Substitutions in a minibinder against a P27 family phage terminase small subunit

Target sequence: MKMSDLKKQLLRQIDVNDQMELEKVERYLDLVRLYRKMDKAVKQYGPIVEGFNGTQTYLKTNPAIAQKVTISRAIIALGKDLNLDDLNGKVVTDNQDDYDESDLT

Starting binder, 88 residues: HLSPEERRRRVDQLVEFLRELIEELRQEEEPVRKARAAGAIIVIEGLIEAAEDGASRGQLISFVRLFKDVLSPDDYRSILSTIIRLLN

In silico complex, binder last:
């Protein structure tokens, strides 16, 4: 879903005369943008990266994974606060191919 | 139509399952598998917190799907099926 389409959908679900709800929509959009940036980093570099301990390399999990988790939890919490009961993967991802309905069978 | 008490009990069962999975992942000793397990543990801990904070069944399913590339195929499937079974 494009960010502009997401914003339009969110604005239809709130009272646009309520400045607090408008600020929450902007925060929600910022979180989705940040999520997509971290998701791209995991896809580009993979779930495992090299760390450095000054003189030696070692294997560690990609730190973007922890950021994605934190951001995803914040998106869930803000969606509940905005009464957006439908926080699915389609809203968060830029590409519908990242969402596979067959995973539920 | 689960009562609040029954839903809390089912969330506790889900959390117990997830914590057992974390303990299995902590047993990995081979460097590549250990690094992958560390990423999976981070995701599962986030899922536990979301469940304890009252996330809906759909929100928990959507959360897990966002991390399909981080979880092993077996863990991904077992987590999803457990959420569906317990919180239907």
């Amino acid at each position: 879903m494009k960010m502009s389409d997401l914003k339009k959908q969110l604005l239809r679900q709130i009272d646009v005369n309520d400045q607090m709800e408008l600020e929450k929509v902007e925060r929600y959009l910022d979180l989705v943008r940040l999520y997509r940036k971290m998701d791209k980093a995991v896809k580009q570099y993979g779930p495992i990266v090299e760390g450095f301990n000054g003189t030696q390399t070692y294997l560690k999990t990609n730190p973007a994974i922890a950021q994605k988790v934190t951001i995803s939890r914040a998106i869930i919490a803000l969606g509940k606060d905005l009464n957006l009961d439908d926080l699915n993967g389609k809203v968060v991802t830029d590409n519908q191919d990242d969402y596979d309905e067959s995973d539920l069978t | 139509h689960l009562s609040p008490e029954e839903r809390r009990r089912r969330v506790d069962q889900l959390v117990e399952f997830l914590r057992e999975l974390i303990e299995e992942l902590r047993q990995e000793e081979e460097p590549v598998r250990k690094a992958r397990a560390a990423g999976a543990i981070i995701v599962i801990e986030g899922l536990i917190e979301a469940a304890e904070d009252g996330a809906s069944r759909g929100q928990l399913i959507s959360f897990v799907r966002l991390f399909k590339d981080v979880l092993s195929p077996d863990d991904y499937r077992s987590i999803l099926s457990t959420i569906i079974r317990l919180l239907n």

The site on the terminase subunit spans helices, strands and loops. Binder helix 2 runs from target strand residues I48 and L59 to T61 across to R73, on a target helix. Binder helix 3 lies along that same helix, from target I65 to K80, and also reaches target Y35 and loop residues such as V92 and Y99. All structures and binding outcomes here are computed, not measured. Each trial modifies the template, the best design so far, and substitutions always refer to the binder.

Trial 1 makes R36V, R65F and L66Q, at positions resting on target I48, Y99, and Y35 and V92, respectively. The binder is predicted to grip about as tightly as the template, which is retained. Q66 hydrogen-bonds to target Y35 and S72, and F65 adds L104, while binder F63 loses target I76. Gains and losses may cancel.

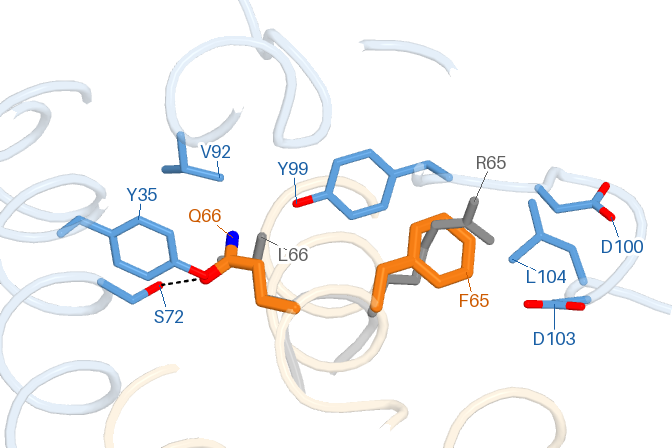
L66Q and R65F near target Y35, S72, Y99 and L104, with old side chains gray, new ones orange and target residues blue. These views use one predicted model apiece and draw its polar contacts as dashes; the discussion ignores those that don't recur across predictions.

Trial 2 combines E49M, S56A and R65L. E49 forms a salt bridge with target R73, S56 grazes D85, and R65 lies against Y99. Versus the template, predicted binding is far worse. The variant has no reliable placement on the target, so its contacts cannot be read. Methionine cannot pair with arginine's charge, which makes the salt bridge a plausible loss.

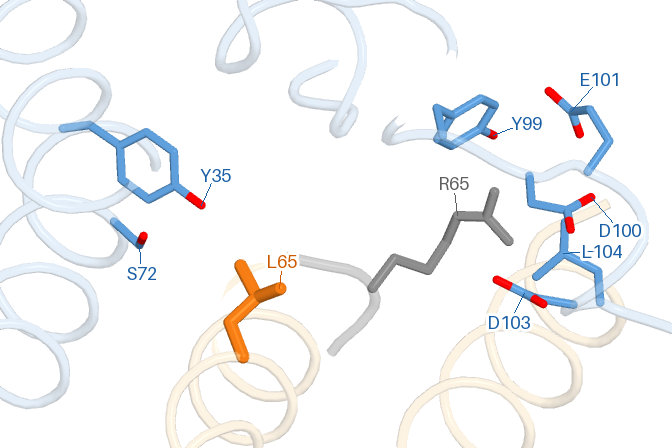
R65L, overlaid on the earlier pose, near target Y99 and L104.

Trial 3 introduces A35S, Q59K and D69E. A35 sits on target I48, L59 and K60, Q59 meets I76 and K80, and D69 skims V42 and P47. The computed verdict is a severely impaired binder. No dependable complex emerges. Lysine may be repelled by target K80, and serine may suit the largely nonpolar strand surface poorly.

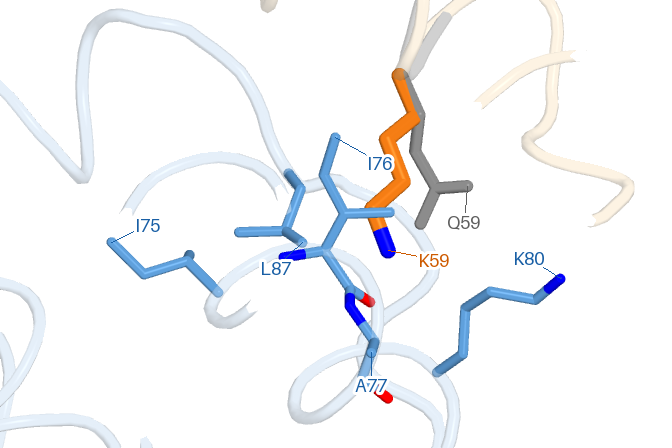
Q59K, overlaid on the earlier pose, near target I76 and K80.

Trial 4 makes A35R, I61Y, R65L and K68A. A35 faces the target strands, I61 touches target L104, R65 touches Y99, and K68 pairs with D103. The modelled grip is looser than the template's. R35 keeps the strand contacts and adds hydrogen bonds, but the other substituted positions disengage, and binder Y76 loses target D103. Releasing the target's tail probably outweighs the gain.

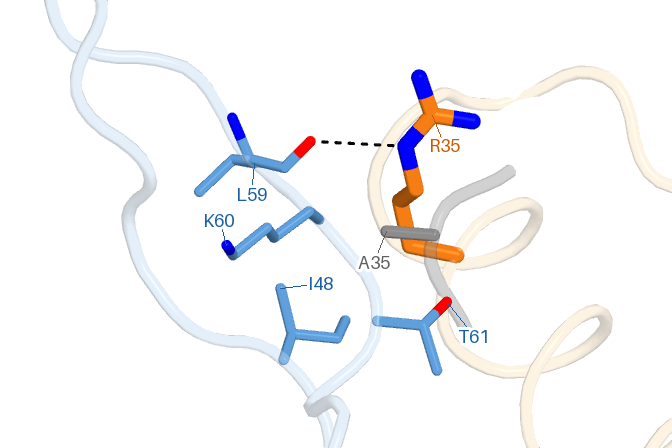
A35R beside target I48, L59, K60 and T61.

Trial 5 combines Q59W, S62L and L66M in helix 3. Q59 contacts target I76 and K80, S62 hydrogen-bonds to the L87 backbone, and L66 rests on Y35 and V92. This variant is predicted to bind better and becomes the template. W59 covers target I76, G79 and G89, L62 meets G89, and M66 adds S72 and a backbone hydrogen bond to target K68. The broad indole may fit well where glycines leave the surface open, although its contribution is not isolated.

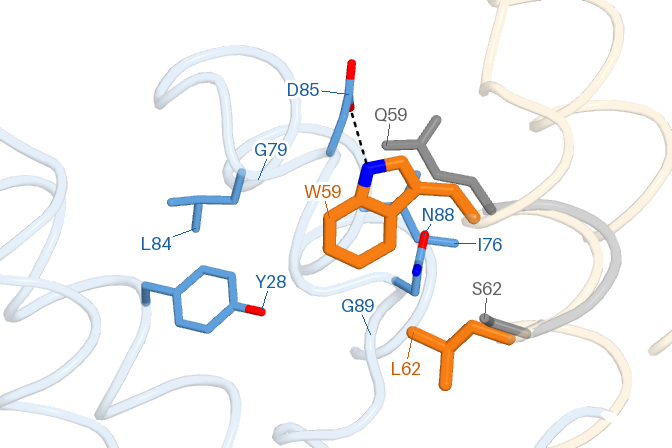
Q59W and S62L near target Y28, I76, G79 and G89.

Trial 6 introduces V32K, A35L, I42L and D69N. V32 touches target L59, A35 the strands, and I42 both A66 and V69. D69 pairs with target K68 but lies near the like-charged D39. The prediction is an improved binder, and all four substitutions carry forward. K32 extends to target I48, L35 adds a backbone hydrogen bond to T61, L42 keeps only A66, and N69 makes light contact. Fuller strand coverage and relief of acid-acid repulsion are both plausible causes.

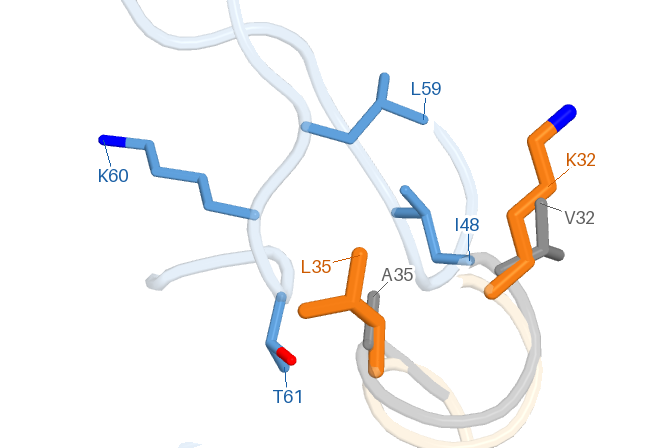
A35L and V32K beside target I48, L59, K60 and T61.

Trial 7 makes L35I, V43H and E49P. L35 lies on the strands and bonds to target T61, V43 brushes I65 and V69, and E49 pairs with R73. The binder is expected to hold far more loosely than the template. I35 keeps its packing but loses the hydrogen bond, H43 remains marginal, and neither P49 nor binder D53 forms a salt bridge with target R73. Proline removes a charge and probably distorts helix 2 as well.

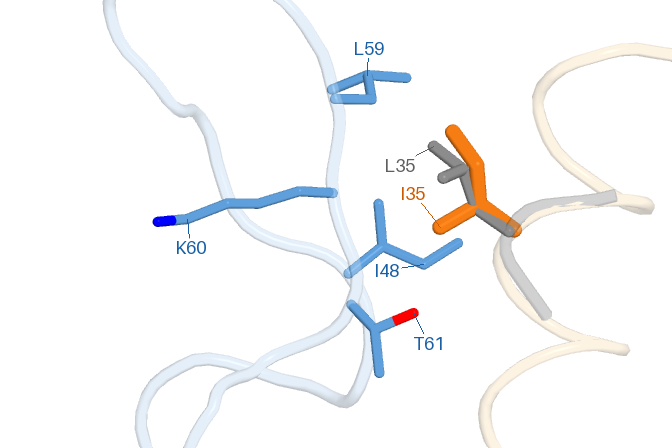
L35I beside target I48, L59, K60 and T61.

Trial 8 makes the single substitution F67N, replacing a ring that lies against target K68, V69 and S72. Predicted binding is better, and the variant becomes the template. N67 hydrogen-bonds to target S72. Elsewhere, binder V43 settles on target V69, and binder G58 and M66 gain backbone hydrogen bonds to target D86 and Y35, though binder K68 loses its salt bridge to D103. The gain belongs to this substitution, perhaps because a compact amide suits the serine and lets the helices seat more closely.

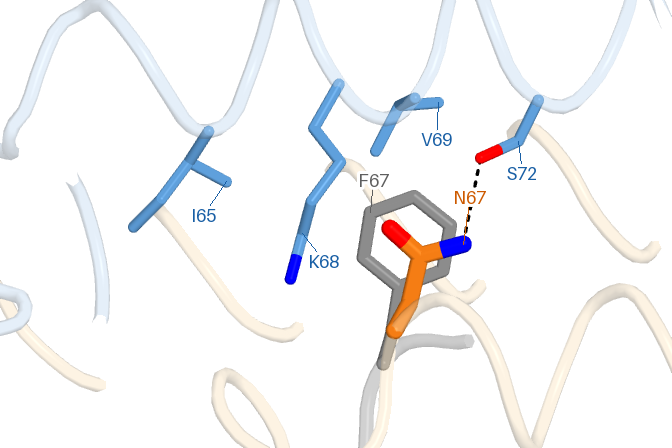
F67N near target I65, K68, V69 and S72.

Trial 9 combines G46V, E49D, G54E and L62S. G46 lies just off target V69 and R73, E49 pairs with R73, G54 grazes K80, and L62 rests on G89 and V92. The modelled result is a severely impaired binder. Its position on the target is unresolved. Aspartate may be too short for the salt bridge, and replacing the glycines could crowd the interface or strain the loop.

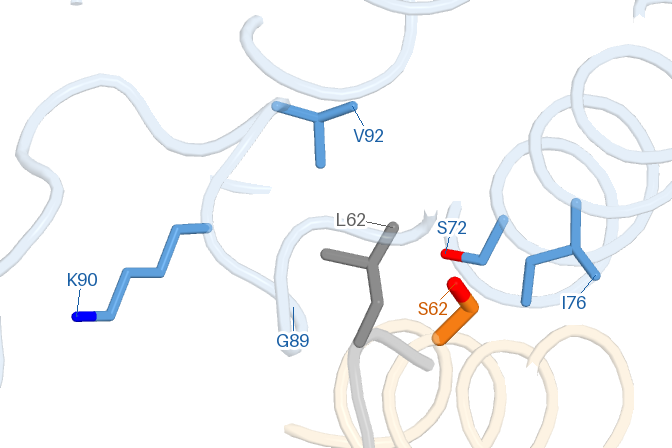
L62S, overlaid on the earlier pose, near target G89, K90 and V92.

Trial 10 introduces L35A, N69Y and P73F. L35 covers the strands, N69 now hydrogen-bonds to target D39 and K68 and touches V42, and P73 skims L104. The predicted grip is looser than the template's. A35 retains the same partners with less bulk, Y69 trades its hydrogen bonds for contact with target K43, and F73 reaches Y99 and L104. The added aromatic contacts apparently do not repay the losses.

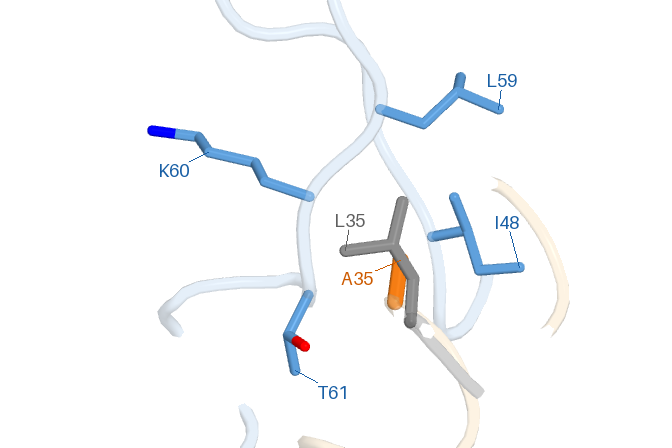
L35A beside target I48, L59, K60 and T61.

Trial 11 makes D53V, A55T, F63N and R65V. D53 binds target R73 and K80, A55 brushes I76, F63 spans S72, R73 and I76, and R65 skirts the N88 to K90 loop. Versus the template, computed binding is worse. T55 and N63 hydrogen-bond to target K80 and S72, respectively, and V65 meets Y99. However, V53 and N63 both leave target R73, whose loss of partners is a likely cause.

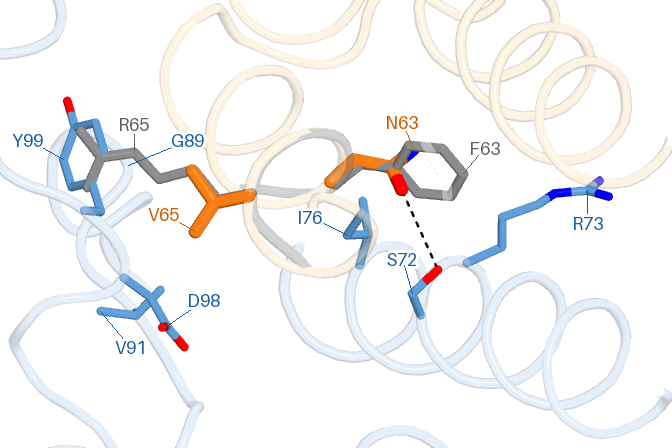
F63N and R65V near target S72, R73, I76 and Y99.

Trial 12 combines L42I, R57L, R65E and M66L. L42 touches target A66, both arginines lie loosely near N88, and M66 contacts Y35, S72, I75 and V92. The predicted verdict is an equivalent binder, so the template stands. I42 adds target I65 and V69, while L66 loses I75 but keeps its backbone hydrogen bonds. L57 and E65 make little or no contact. These exchanges seem to be conservative or peripheral.

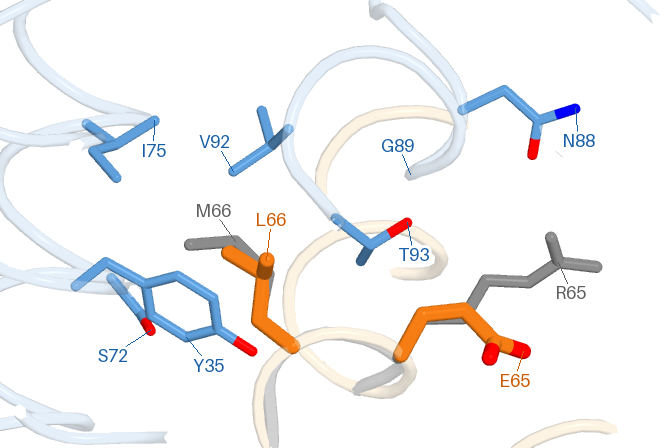
M66L and R65E near target Y35, S72, I75 and V92.

Trial 13 introduces K32R, L42I and D74E. K32 lies across target I48 and L59, L42 touches A66, and D74 has no lasting partner. The modelled grip is about as tight as that of the template, which is kept. R32 preserves the strand contacts, I42 again adds target I65 and V69, and E74 stays clear. Each substitution conserves side-chain character, which probably explains the tolerance.

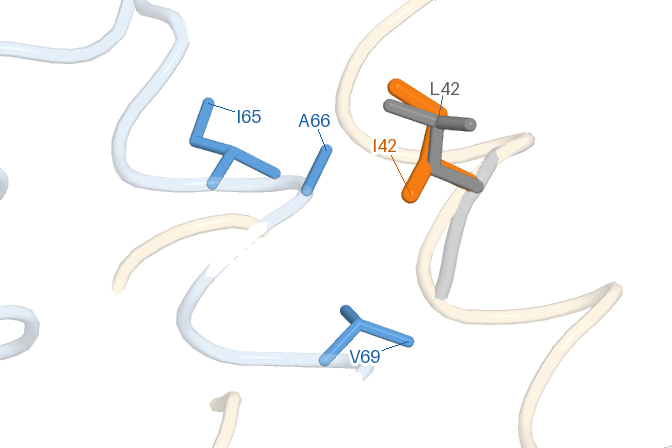
L42I beside target I65, A66 and V69.

Trial 14 makes R36E, D53Y and N67D. R36 rests on target P47, D53 binds R73 and K80, and N67 hydrogen-bonds to S72. Binding is predicted to be far worse than the template's. No trustworthy arrangement is found. Tyrosine removes an acidic partner of target R73, and aspartate at 67 may place a charge where it is poorly solvated.

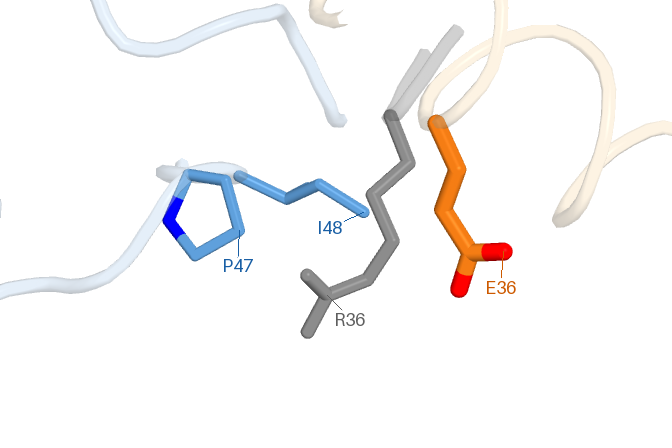
R36E, overlaid on the earlier pose, near target P47 and I48.

Trial 15 combines L42D, A50Y, A55G and F63V, all facing one target helix. L42 meets target A66, A50 meets R73, A55 grazes I76, and F63 covers S72, R73 and I76. The computed outcome is a severely impaired binder. D42 loses A66, Y50 shifts to I76 and K80, G55 loses contact, and V63 keeps only I76. Nonpolar packing along this helix is probably disrupted at several points.

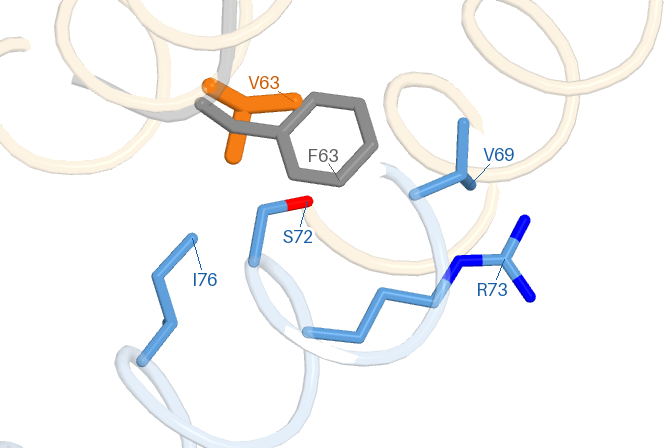
F63V near target V69, S72, R73 and I76.

Trial 16 introduces G39F, A50S and R65L. G39 lies just off target T61 and I65, A50 touches R73, and R65 skirts the N88 to K90 loop. The binder is expected to grip far more loosely than the template. F39 contacts target I48, T61 and I65, but binder L35 loses K60 and its bond to T61, and binder R36 loses P47. S50 leaves target R73, and L65 meets Y99. The new ring may wedge helix 2 away from the strands.

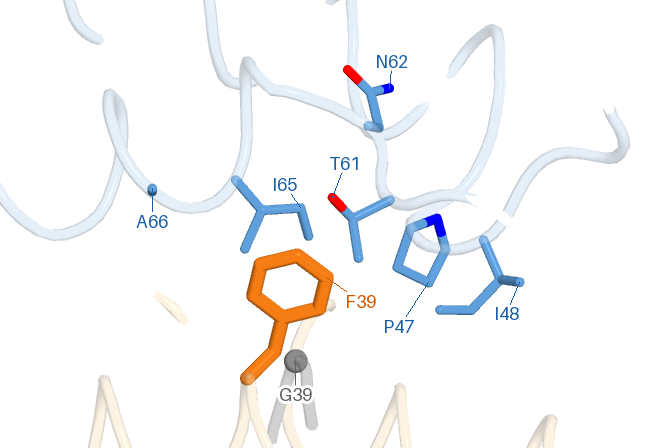
G39F near target P47, I48, T61 and I65.

Trial 17 makes K32E, L42W, F63V and N69S. K32 covers target I48 and L59, L42 touches A66, F63 spans S72, R73 and I76, and N69 bonds to D39 and K68. Against the template, predicted binding is far worse. W42 spreads onto target T61 and I65, but E32 loses L59, V63 keeps only I76, and both S69 and binder N67 lack the template's hydrogen bonds. Excess bulk at 42 and too little at 63 and 69 may together unseat the helices.

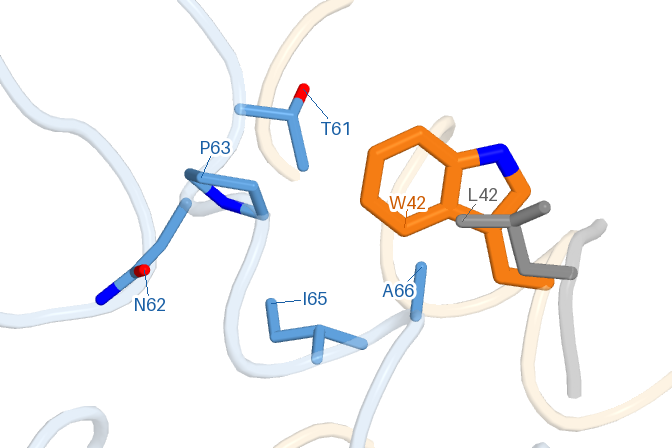
L42W near target T61, I65 and A66.

Trial 18 combines G39D, L62A and K68R. G39 lies close to target T61 and I65, L62 rests on G89 and V92, and binder K68 brushes D98, Y99 and L104. The prediction is an equivalent binder, leaving the template unchanged. D39 settles against target T61 and I65, A62 keeps only G89, and R68 stays peripheral. Position 39 seems to admit a short side chain, and leucine at 62 appears dispensable in this combination.

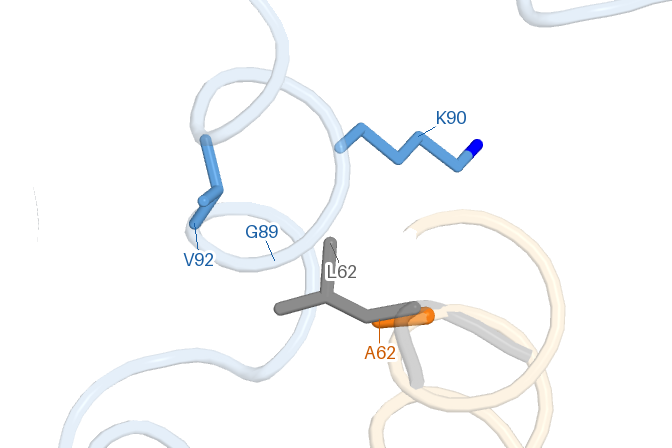
L62A beside target G89, K90 and V92.

The best design overall comes from trial 8 and carries V32K, A35L, I42L, Q59W, S62L, L66M, F67N and D69N. It is predicted to bind far better than the starting design, with a confidently modelled interface.

Final sequence: HLSPEERRRRVDQLVEFLRELIEELRQEEEPKRKLRAAGAILVIEGLIEAAEDGASRGWLILFVRMNKNVLSPDDYRSILSTIIRLLN

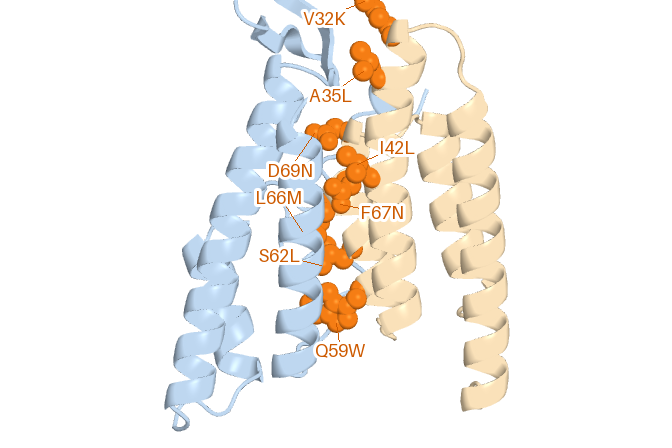
The final complex, with the target pale blue, the binder pale orange and side chains that differ from the start as orange spheres.

The predictions favor a binder that combines nonpolar packing with well-placed polar groups, although only F67N is tested alone. On helix 3, they favor tryptophan at 59 over target I76 and G79, phenylalanine at 63 across S72, R73 and I76, and methionine or leucine at 66 against Y35 and V92. Neutral asparagines suit position 67, facing target S72, and position 69, between target D39 and K68. On helix 2, they favor lysine or arginine at 32 and leucine at 35 over the target strands, leucine or isoleucine at 42, and E49, A50 and D53 around target R73. Binder position 65 is comparatively permissive, and 62 accepts alanine.

Changes to avoid, judging from combinations with weaker predicted binding, are replacing E49 or D53, shrinking F63, putting proline in helix 2, adding a large ring at 39, 42 or 50, and placing an acid at 42 or 67. Extra contacts do not reliably improve the prediction, particularly when they come at the cost of those around target R73 or the strands.